Interviewer: How does a small protein grip a site that combines an exposed strand edge, a hydrophobic patch and scattered charges? The target is an HNH nuclease domain-containing protein from Bacillales, and the binder is a 70-residue minibinder.

Target: MHLKTIQIPNGDIYVNYKIYKCDRCGEEIEEAWPRTWIDEEDYCWNCSFIVGNIDGKEFLSCSGFGAANAQAAVRDGEIIVWTSKKPPWELTNSDLRKTKEYRQWRVNVFERDEYTCQHCHQVGGDLNAHHIKPFAEYEDLRYTVSNGLTLCTDCHKKVHSKKK

Starting binder: SRPIRVIIDFSDEFTVYMDVYRERSNSYRVIIDVVRNGRLFEVFRYGGVPYRELAILLFEAMDYVREVEQ

Here is the predicted structure of the unmutated complex.
Amino acid sequence: MHLKTIQIPNGDIYVNYKIYKCDRCGEEIEEAWPRTWIDEEDYCWNCSFIVGNIDGKEFLSCSGFGAANAQAAVRDGEIIVWTSKKPPWELTNSDLRKTKEYRQWRVNVFERDEYTCQHCHQVGGDLNAHHIKPFAEYEDLRYTVSNGLTLCTDCHKKVHSKKK
Amino acid sequence: SRPIRVIIDFSDEFTVYMDVYRERSNSYRVIIDVVRNGRLFEVFRYGGVPYRELAILLFEAMDYVREVEQ
């Protein structure tokens, strides 16, 4: 809604300048700030996105976050802005294993073990970082080095075969 | 509740999280977590942030990370 009109300087004169109030959240919106007006209601830029008056590309263009090559969506009344290829809530266990966090954990396990298989003592080659407590079941241990063990491909296969 | 959560996949080592909470009209509380190699590296906390300054804080955090990498 139109909340008030103030006077601001423009050279040697004063001009009218409107202040709106967001009808969803109560945010005060200066006339020069982005907003939407639909069905006699004014929405601040955040609420414009939340209620669906604008899309994520429009939202990013005027929010200040647009320079980050990001994407935006609304989930449960919250705005999420992210730069990864998939949204954070769509990451699978396979996707999580491709993350920087997983990759760094894997390197830390290998460096601790001096790139040596802990079962057969092979140095180098095709090595795997094995989760002692399973990745899918123990989210708080996924990136803990003490939950990692370096195994060559053959020893890694043997460990997984025994879990049947 | 949070009006905005920002997740910046900054580099191979760093991810930046920004959580924004509305306190009142044009006043936001901001928490920025800098995560290095899956571990919390640095935290910045701000209160009373005007809406148009939110992105400034994000880009200042990104400049900090850029400087730490070099």

Designer: It has to satisfy backbone hydrogen bonds while fitting its side chains to the surface. Here the binder's first strand pairs with target I79, V81 and T83, its helix covers target F65, and residues around one loop meet target E27. All structures and outcomes are model predictions, untested by experiment.

Interviewer: Binder P3, in the first strand, makes a backbone hydrogen bond with target I79. How would a P3E mutant fare?

Designer: It is predicted to do better, so it becomes the parent sequence, the best design so far. E3 keeps that bond and adds one to target N46. Replacing proline, a poor strand former, may also help.

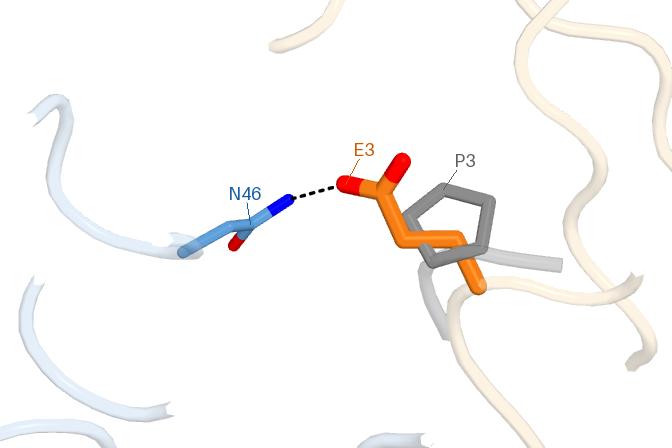
P3E beside target N46, with the old side chain gray, the new one orange and target residues blue. Here and below, any dashes link polar atoms that lie close in one sampled model; the text counts only contacts that most of the models share.

Interviewer: Binder V6, in the same strand, rests against target F65 and V81. Is V6I predicted to out-bind the parent sequence?

Designer: No, a tie is expected, so valine stays. Isoleucine meets the same residues, and its extra carbon apparently adds little.

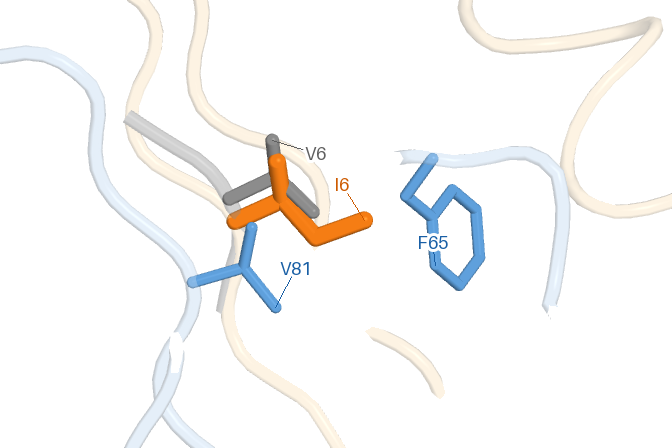
V6I with target F65 and V81.

Interviewer: Binder A55, in the helix, lies against target G64 and F65. Is A55L favourable?

Designer: No, it is predicted to be unfavourable and is dropped. Leucine touches the same pair, so the contacts don't explain the loss. Its bulk may be awkward in this arrangement.

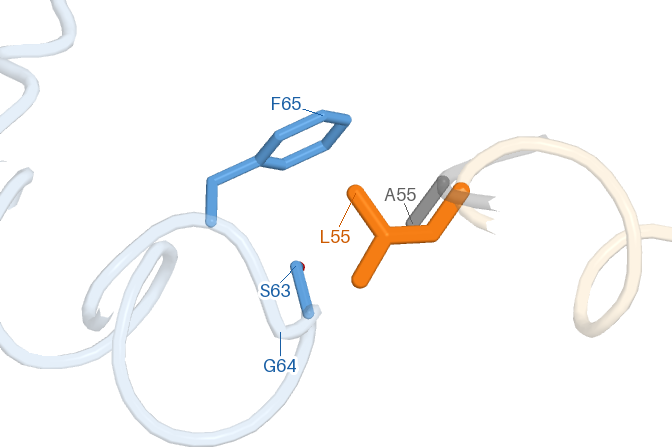
A55L with target S63, G64 and F65.

Interviewer: Binder R5 pairs through its backbone with target I79 and V81, I8 grazes target T83, and helical F59 contacts target A67. How would R5E/I8L/F59L fare?

Designer: Likely worse in the model, so none is kept. The binder shifts, L8 rests against target T83, and L59 only brushes target A67. E5 keeps its pairing and forms a salt bridge with target R103, but sits near the negative target E78. Repulsion or thinner helix packing could be responsible.

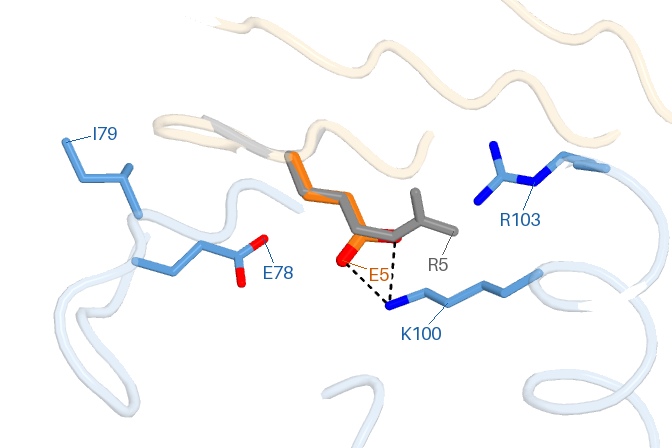
R5E with target E78, I79, K100 and R103, the old binder overlaid on the new pose.

Interviewer: Binder V35, in the third strand, has no consistent target contact. Is V35L predicted to bind more tightly?

Designer: No, it is expected to tie and is set aside. Leucine reaches target K100 and R103, while binder R5 gains a salt bridge with target E101 but approaches the positive K100. These effects may cancel.

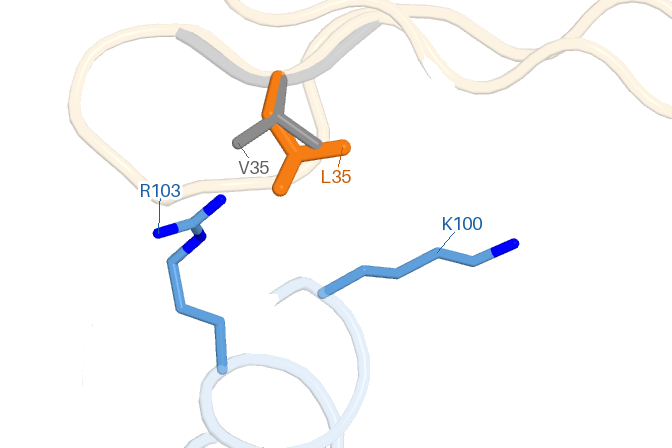
V35L with target K100 and R103, the old binder overlaid on the new pose.

Interviewer: Binder R5 holds target I79 and V81 through its backbone. Does R5I help?

Designer: It is predicted to be neutral, so arginine remains. Isoleucine preserves the pairing and adds contact with target I80, which suggests the backbone does most of the work here.

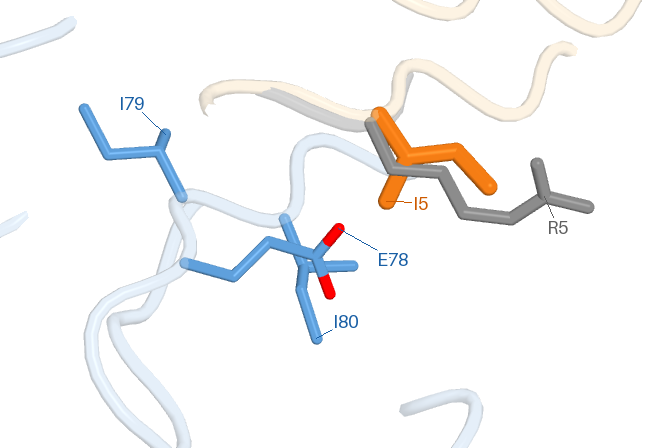
R5I with target E78, I79 and I80.

Interviewer: Binder E3 hydrogen-bonds to target N46 and pairs with target I79. What would E3L do?

Designer: It is predicted to bind better, and this mutant becomes the parent sequence. Leucine keeps the pairing and gives up the N46 bond, so that bond appears dispensable. No new contact explains the gain, though leucine suits a strand and may sit more comfortably than a charge near target I50.

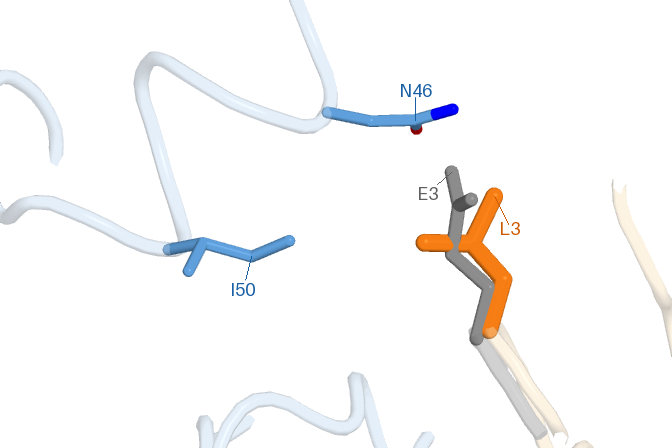
E3L with target N46 and I50.

Interviewer: Binder L3 pairs with target I79, V35 has no lasting contact, and helical L54 lies on target F65. Can L3E/V35L/L54P beat the parent sequence?

Designer: No, the prediction is a tie, and nothing carries forward. In a shifted pose, E3 regains target N46, L35 meets target K100, and P54 only skims target F65. Binder Y51 loses its hydrogen bond to target N46. Gains and losses may offset each other.

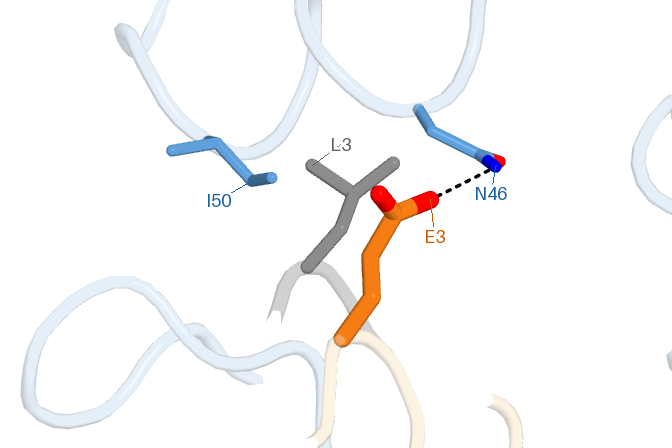
L3E with target N46 and I50.

Interviewer: Binder F14, in the second strand, makes no stable contact. Is F14W an improvement?

Designer: It is modelled as neutral and is not kept. The larger ring just grazes target K100, probably too lightly to matter.

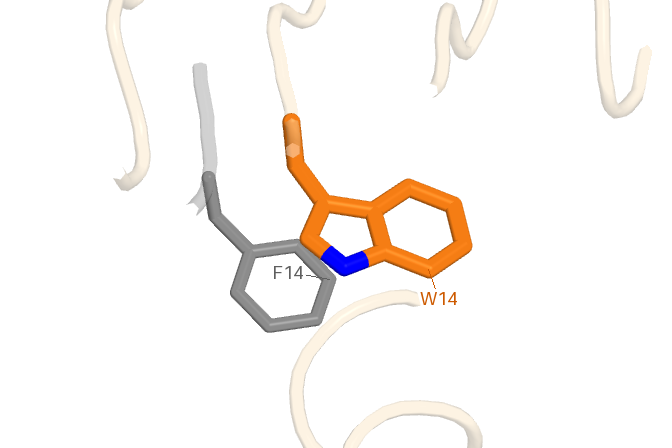
F14W, with no target residue close enough to be drawn.

Interviewer: Binder V35 still lacks a regular partner. How would V35L alone fare now that position 3 is leucine?

Designer: It is expected to be on par, so valine stays. The binder shifts and L35 only brushes target K100. In both backgrounds, extending toward that flexible lysine seems to offer little.

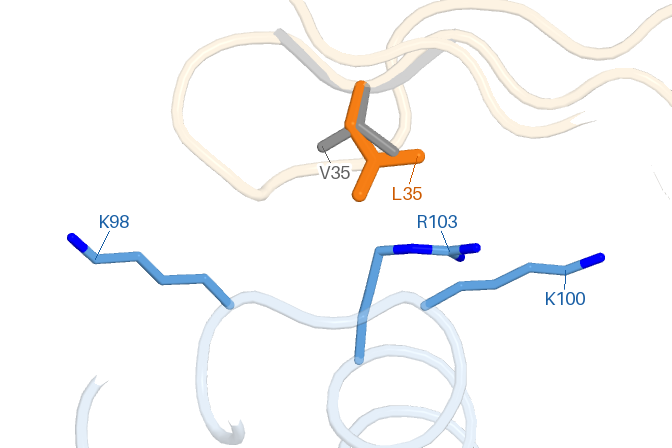
V35L with target K98, K100 and R103, the old binder overlaid on the new pose.

Interviewer: Binder L3 pairs with target I79, D9 has a backbone hydrogen bond to target T83, and loop residue S25 bonds to the backbone of target E28. Is L3E/D9E/S25P expected to bind more strongly?

Designer: No, it is predicted to fall short and is discarded. E3 recovers target N46 and E9 adds contact with target S84. P25 lies against target G26 but loses the E28 bond, and binder A55 leaves target F65. Losing the serine's bond or undoing the leucine gain could each contribute.

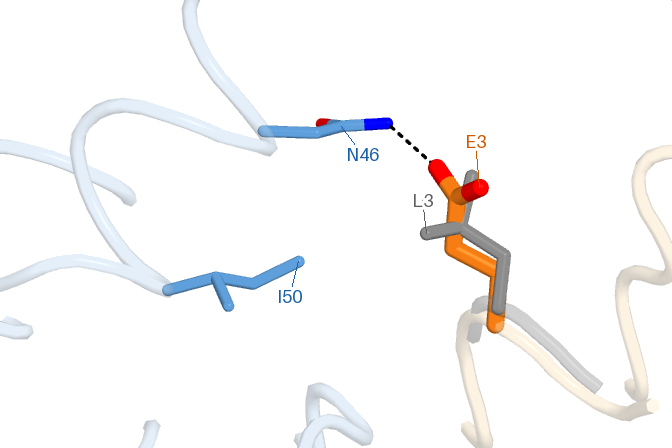
L3E with target N46 and I50.

Interviewer: Binder F59 now only lightly touches target G64 and A67. Is F59Y favourable?

Designer: It is computed to be neutral, so phenylalanine stays. Tyrosine rests on target A67 and hydrogen-bonds to the backbone of target G64. That bond may only repay the cost of taking the hydroxyl out of water.

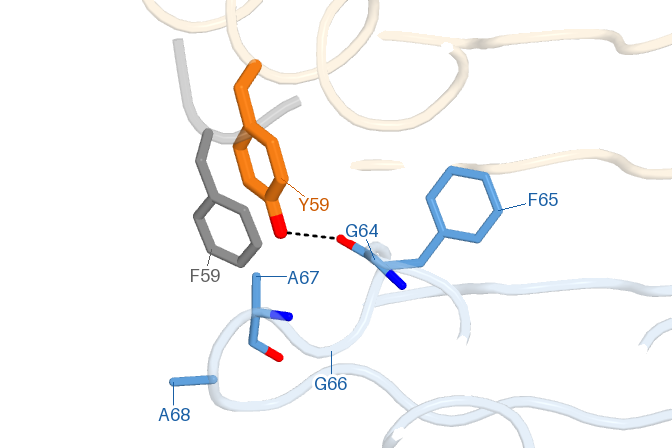
F59Y with target G64, F65, G66, A67 and A68.

Interviewer: Binder T15 in the second strand and G48 in a loop have no consistent contacts, while L54 lies on target F65. How would T15I/G48D/L54P fare?

Designer: Likely better, the model says, and all three enter the parent sequence. I15 rests against target E101, whereas neither D48 nor P54 holds a contact. The pose shifts: binder I4 regains target F65, binder S25 bonds to target E27, and binder Y51 leaves target N46. Isoleucine favours strands and proline can suit a helix's start, so the binder may seat better, but no substitution can be credited alone.

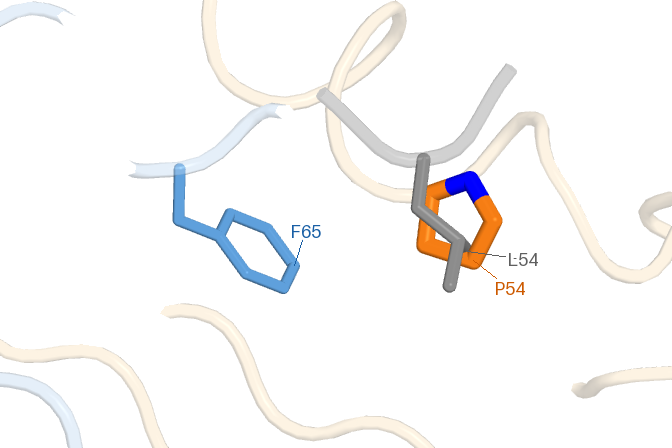
L54P with target F65.

Interviewer: Binder R5 still pairs with target I79 and V81. Can R5K improve predicted binding?

Designer: No, a tie is expected, and arginine is retained. Lysine keeps both the charge and the pairing, again suggesting a tolerant side-chain position.

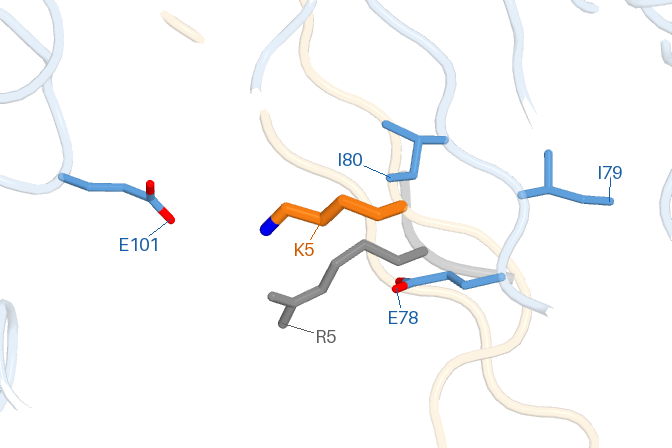
R5K with target E78, I79, I80 and E101.

Interviewer: Binder P54 has no persistent target contact. Is P54K beneficial?

Designer: The prediction is neutral, so proline stays. Lysine brushes target N46 and F65, while the binder moves and its F59 loses target A67. Proline itself therefore seems inessential.

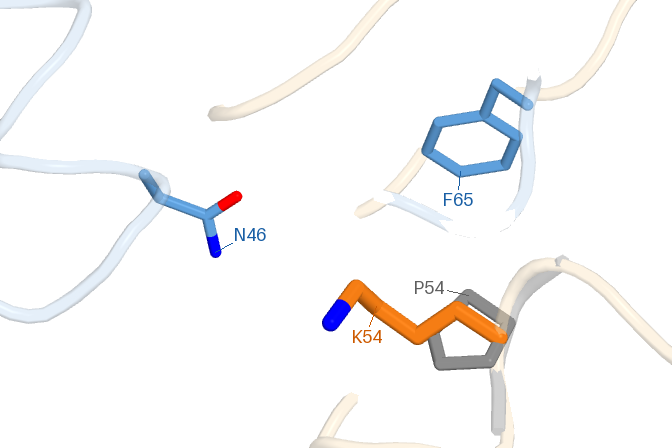
P54K with target N46 and F65.

Interviewer: Binder A55 still lies against target G64 and F65. How would A55S compare?

Designer: It is modelled as on par, and alanine remains. Serine keeps both contacts despite a shift, presumably because it is nearly as small.

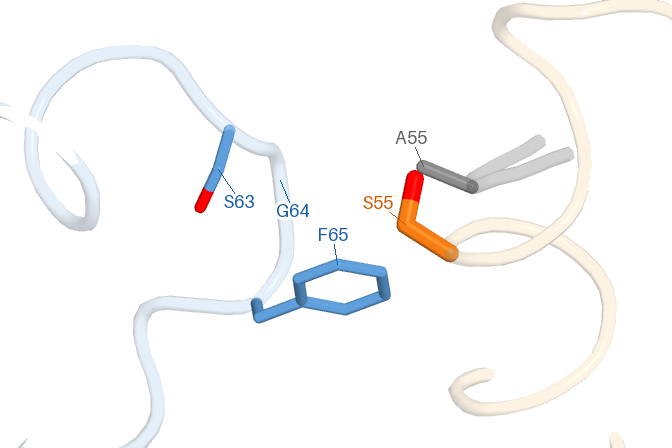
A55S with target S63, G64 and F65.

Interviewer: At that same contact with target G64 and F65, is A55L expected to out-bind the current parent sequence?

Designer: No, this time it is predicted to tie, and it is not adopted. Leucine keeps both contacts, but the binder shifts, its I4 and M18 lose target F65, and its F59 loses target A67. The cost of bulk seems to depend on the background, with no benefit in either.

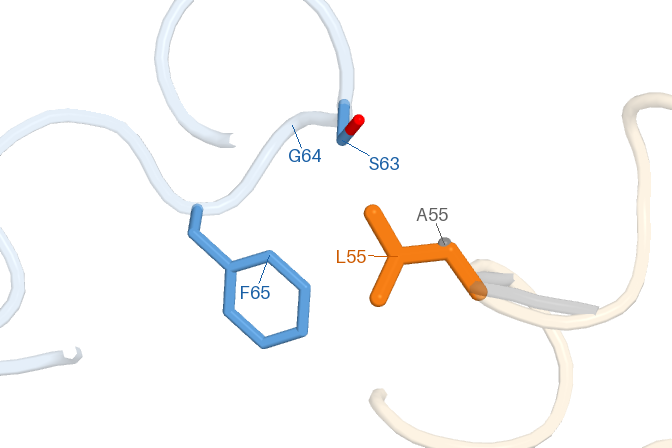
A55L with target S63, G64 and F65, the old binder overlaid on the new pose.

Interviewer: In the binder's loops, N37 contacts target Q104 and N108, while Y51 lies on target E27 and W33 and bonds to the backbone of target W45. Binder A55 meets target G64 and F65. Is N37T/Y51K/A55V favourable?

Designer: No, it is predicted to be unfavourable and is rejected. The pose shifts, and T37 merely grazes target E101. K51 keeps its packing, forms a salt bridge with target E27 and trades the W45 bond for one to target E28. V55 keeps its contacts, but binder I4 and M18 leave target F65. The scattered losses plausibly outweigh the salt bridge.

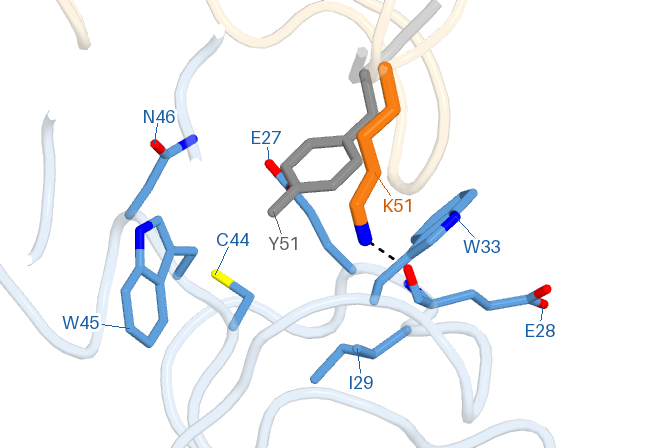
Y51K with target E27, E28, W33, W45 and N46.

Interviewer: Binder R2 forms a salt bridge with target E78, I7 pairs with target V81 and T83 and touches target P88, and A55 meets target G64 and F65. How would R2A/I7V/A55E fare?

Designer: It is expected to do worse, so the parent sequence stands. A2 has only a backbone hydrogen bond to target E78, and V7 keeps its pairing but no longer reaches target P88. E55 retains its contacts while placing a charge beside a hydrophobic patch. Any of these could hurt.

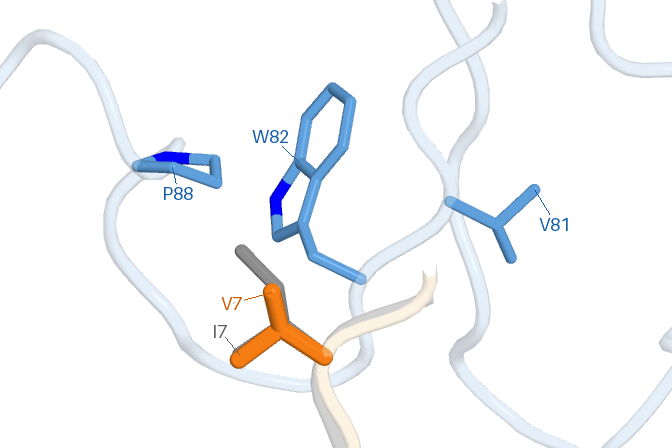
I7V with target V81, W82 and P88, the old binder overlaid on the new pose.

Interviewer: Which design comes out best overall?

Designer: The one carrying P3L/T15I/G48D/L54P. It is predicted to bind far better than the starting binder, with a confidently modelled interface.

Final binder: SRLIRVIIDFSDEFIVYMDVYRERSNSYRVIIDVVRNGRLFEVFRYGDVPYREPAILLFEAMDYVREVEQ

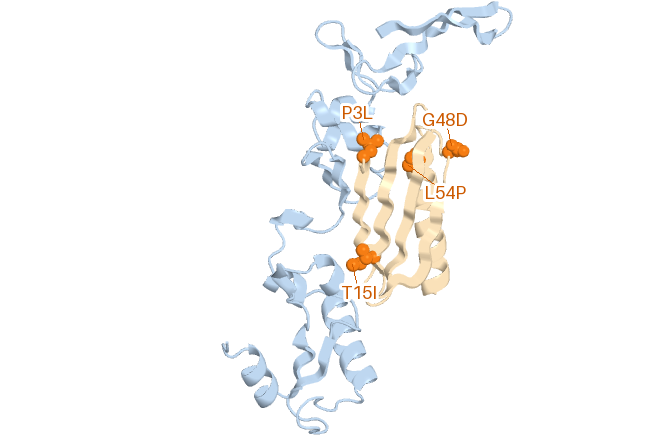
The final complex, with the target pale blue, the binder pale orange and side chains that differ from the start as orange spheres.

Interviewer: What does this target want from a binder?

Designer: The predictions favour a strand that pairs with target I79, V81 and T83. At binder position 3, leucine is preferred to glutamate and glutamate to proline, while position 5 accepts arginine, lysine or isoleucine. Hydrophobic binder residues I4, V6, M18 and L58 surround target F65, with small alanine or serine sufficient at 55 and an aromatic ring at 59 near target A67. The I15, D48 and P54 combination is favoured as a set.

Around that core, the best model has binder R2 countering target E78, and binder R22, S25 and Y28 offering charge and hydrogen bonds to target E27. Binder I7 reaches target P88, N37 meets target Q104 and N108, and Y51 lies on target W33.

The predictions give no reason to add bulk at binder positions 6, 14, 35 or 55. They also argue for caution with glutamate at 5 or 55, proline at 25, and removing the contacts of binder R2, I7, N37 or Y51, although that evidence comes only from combined substitutions.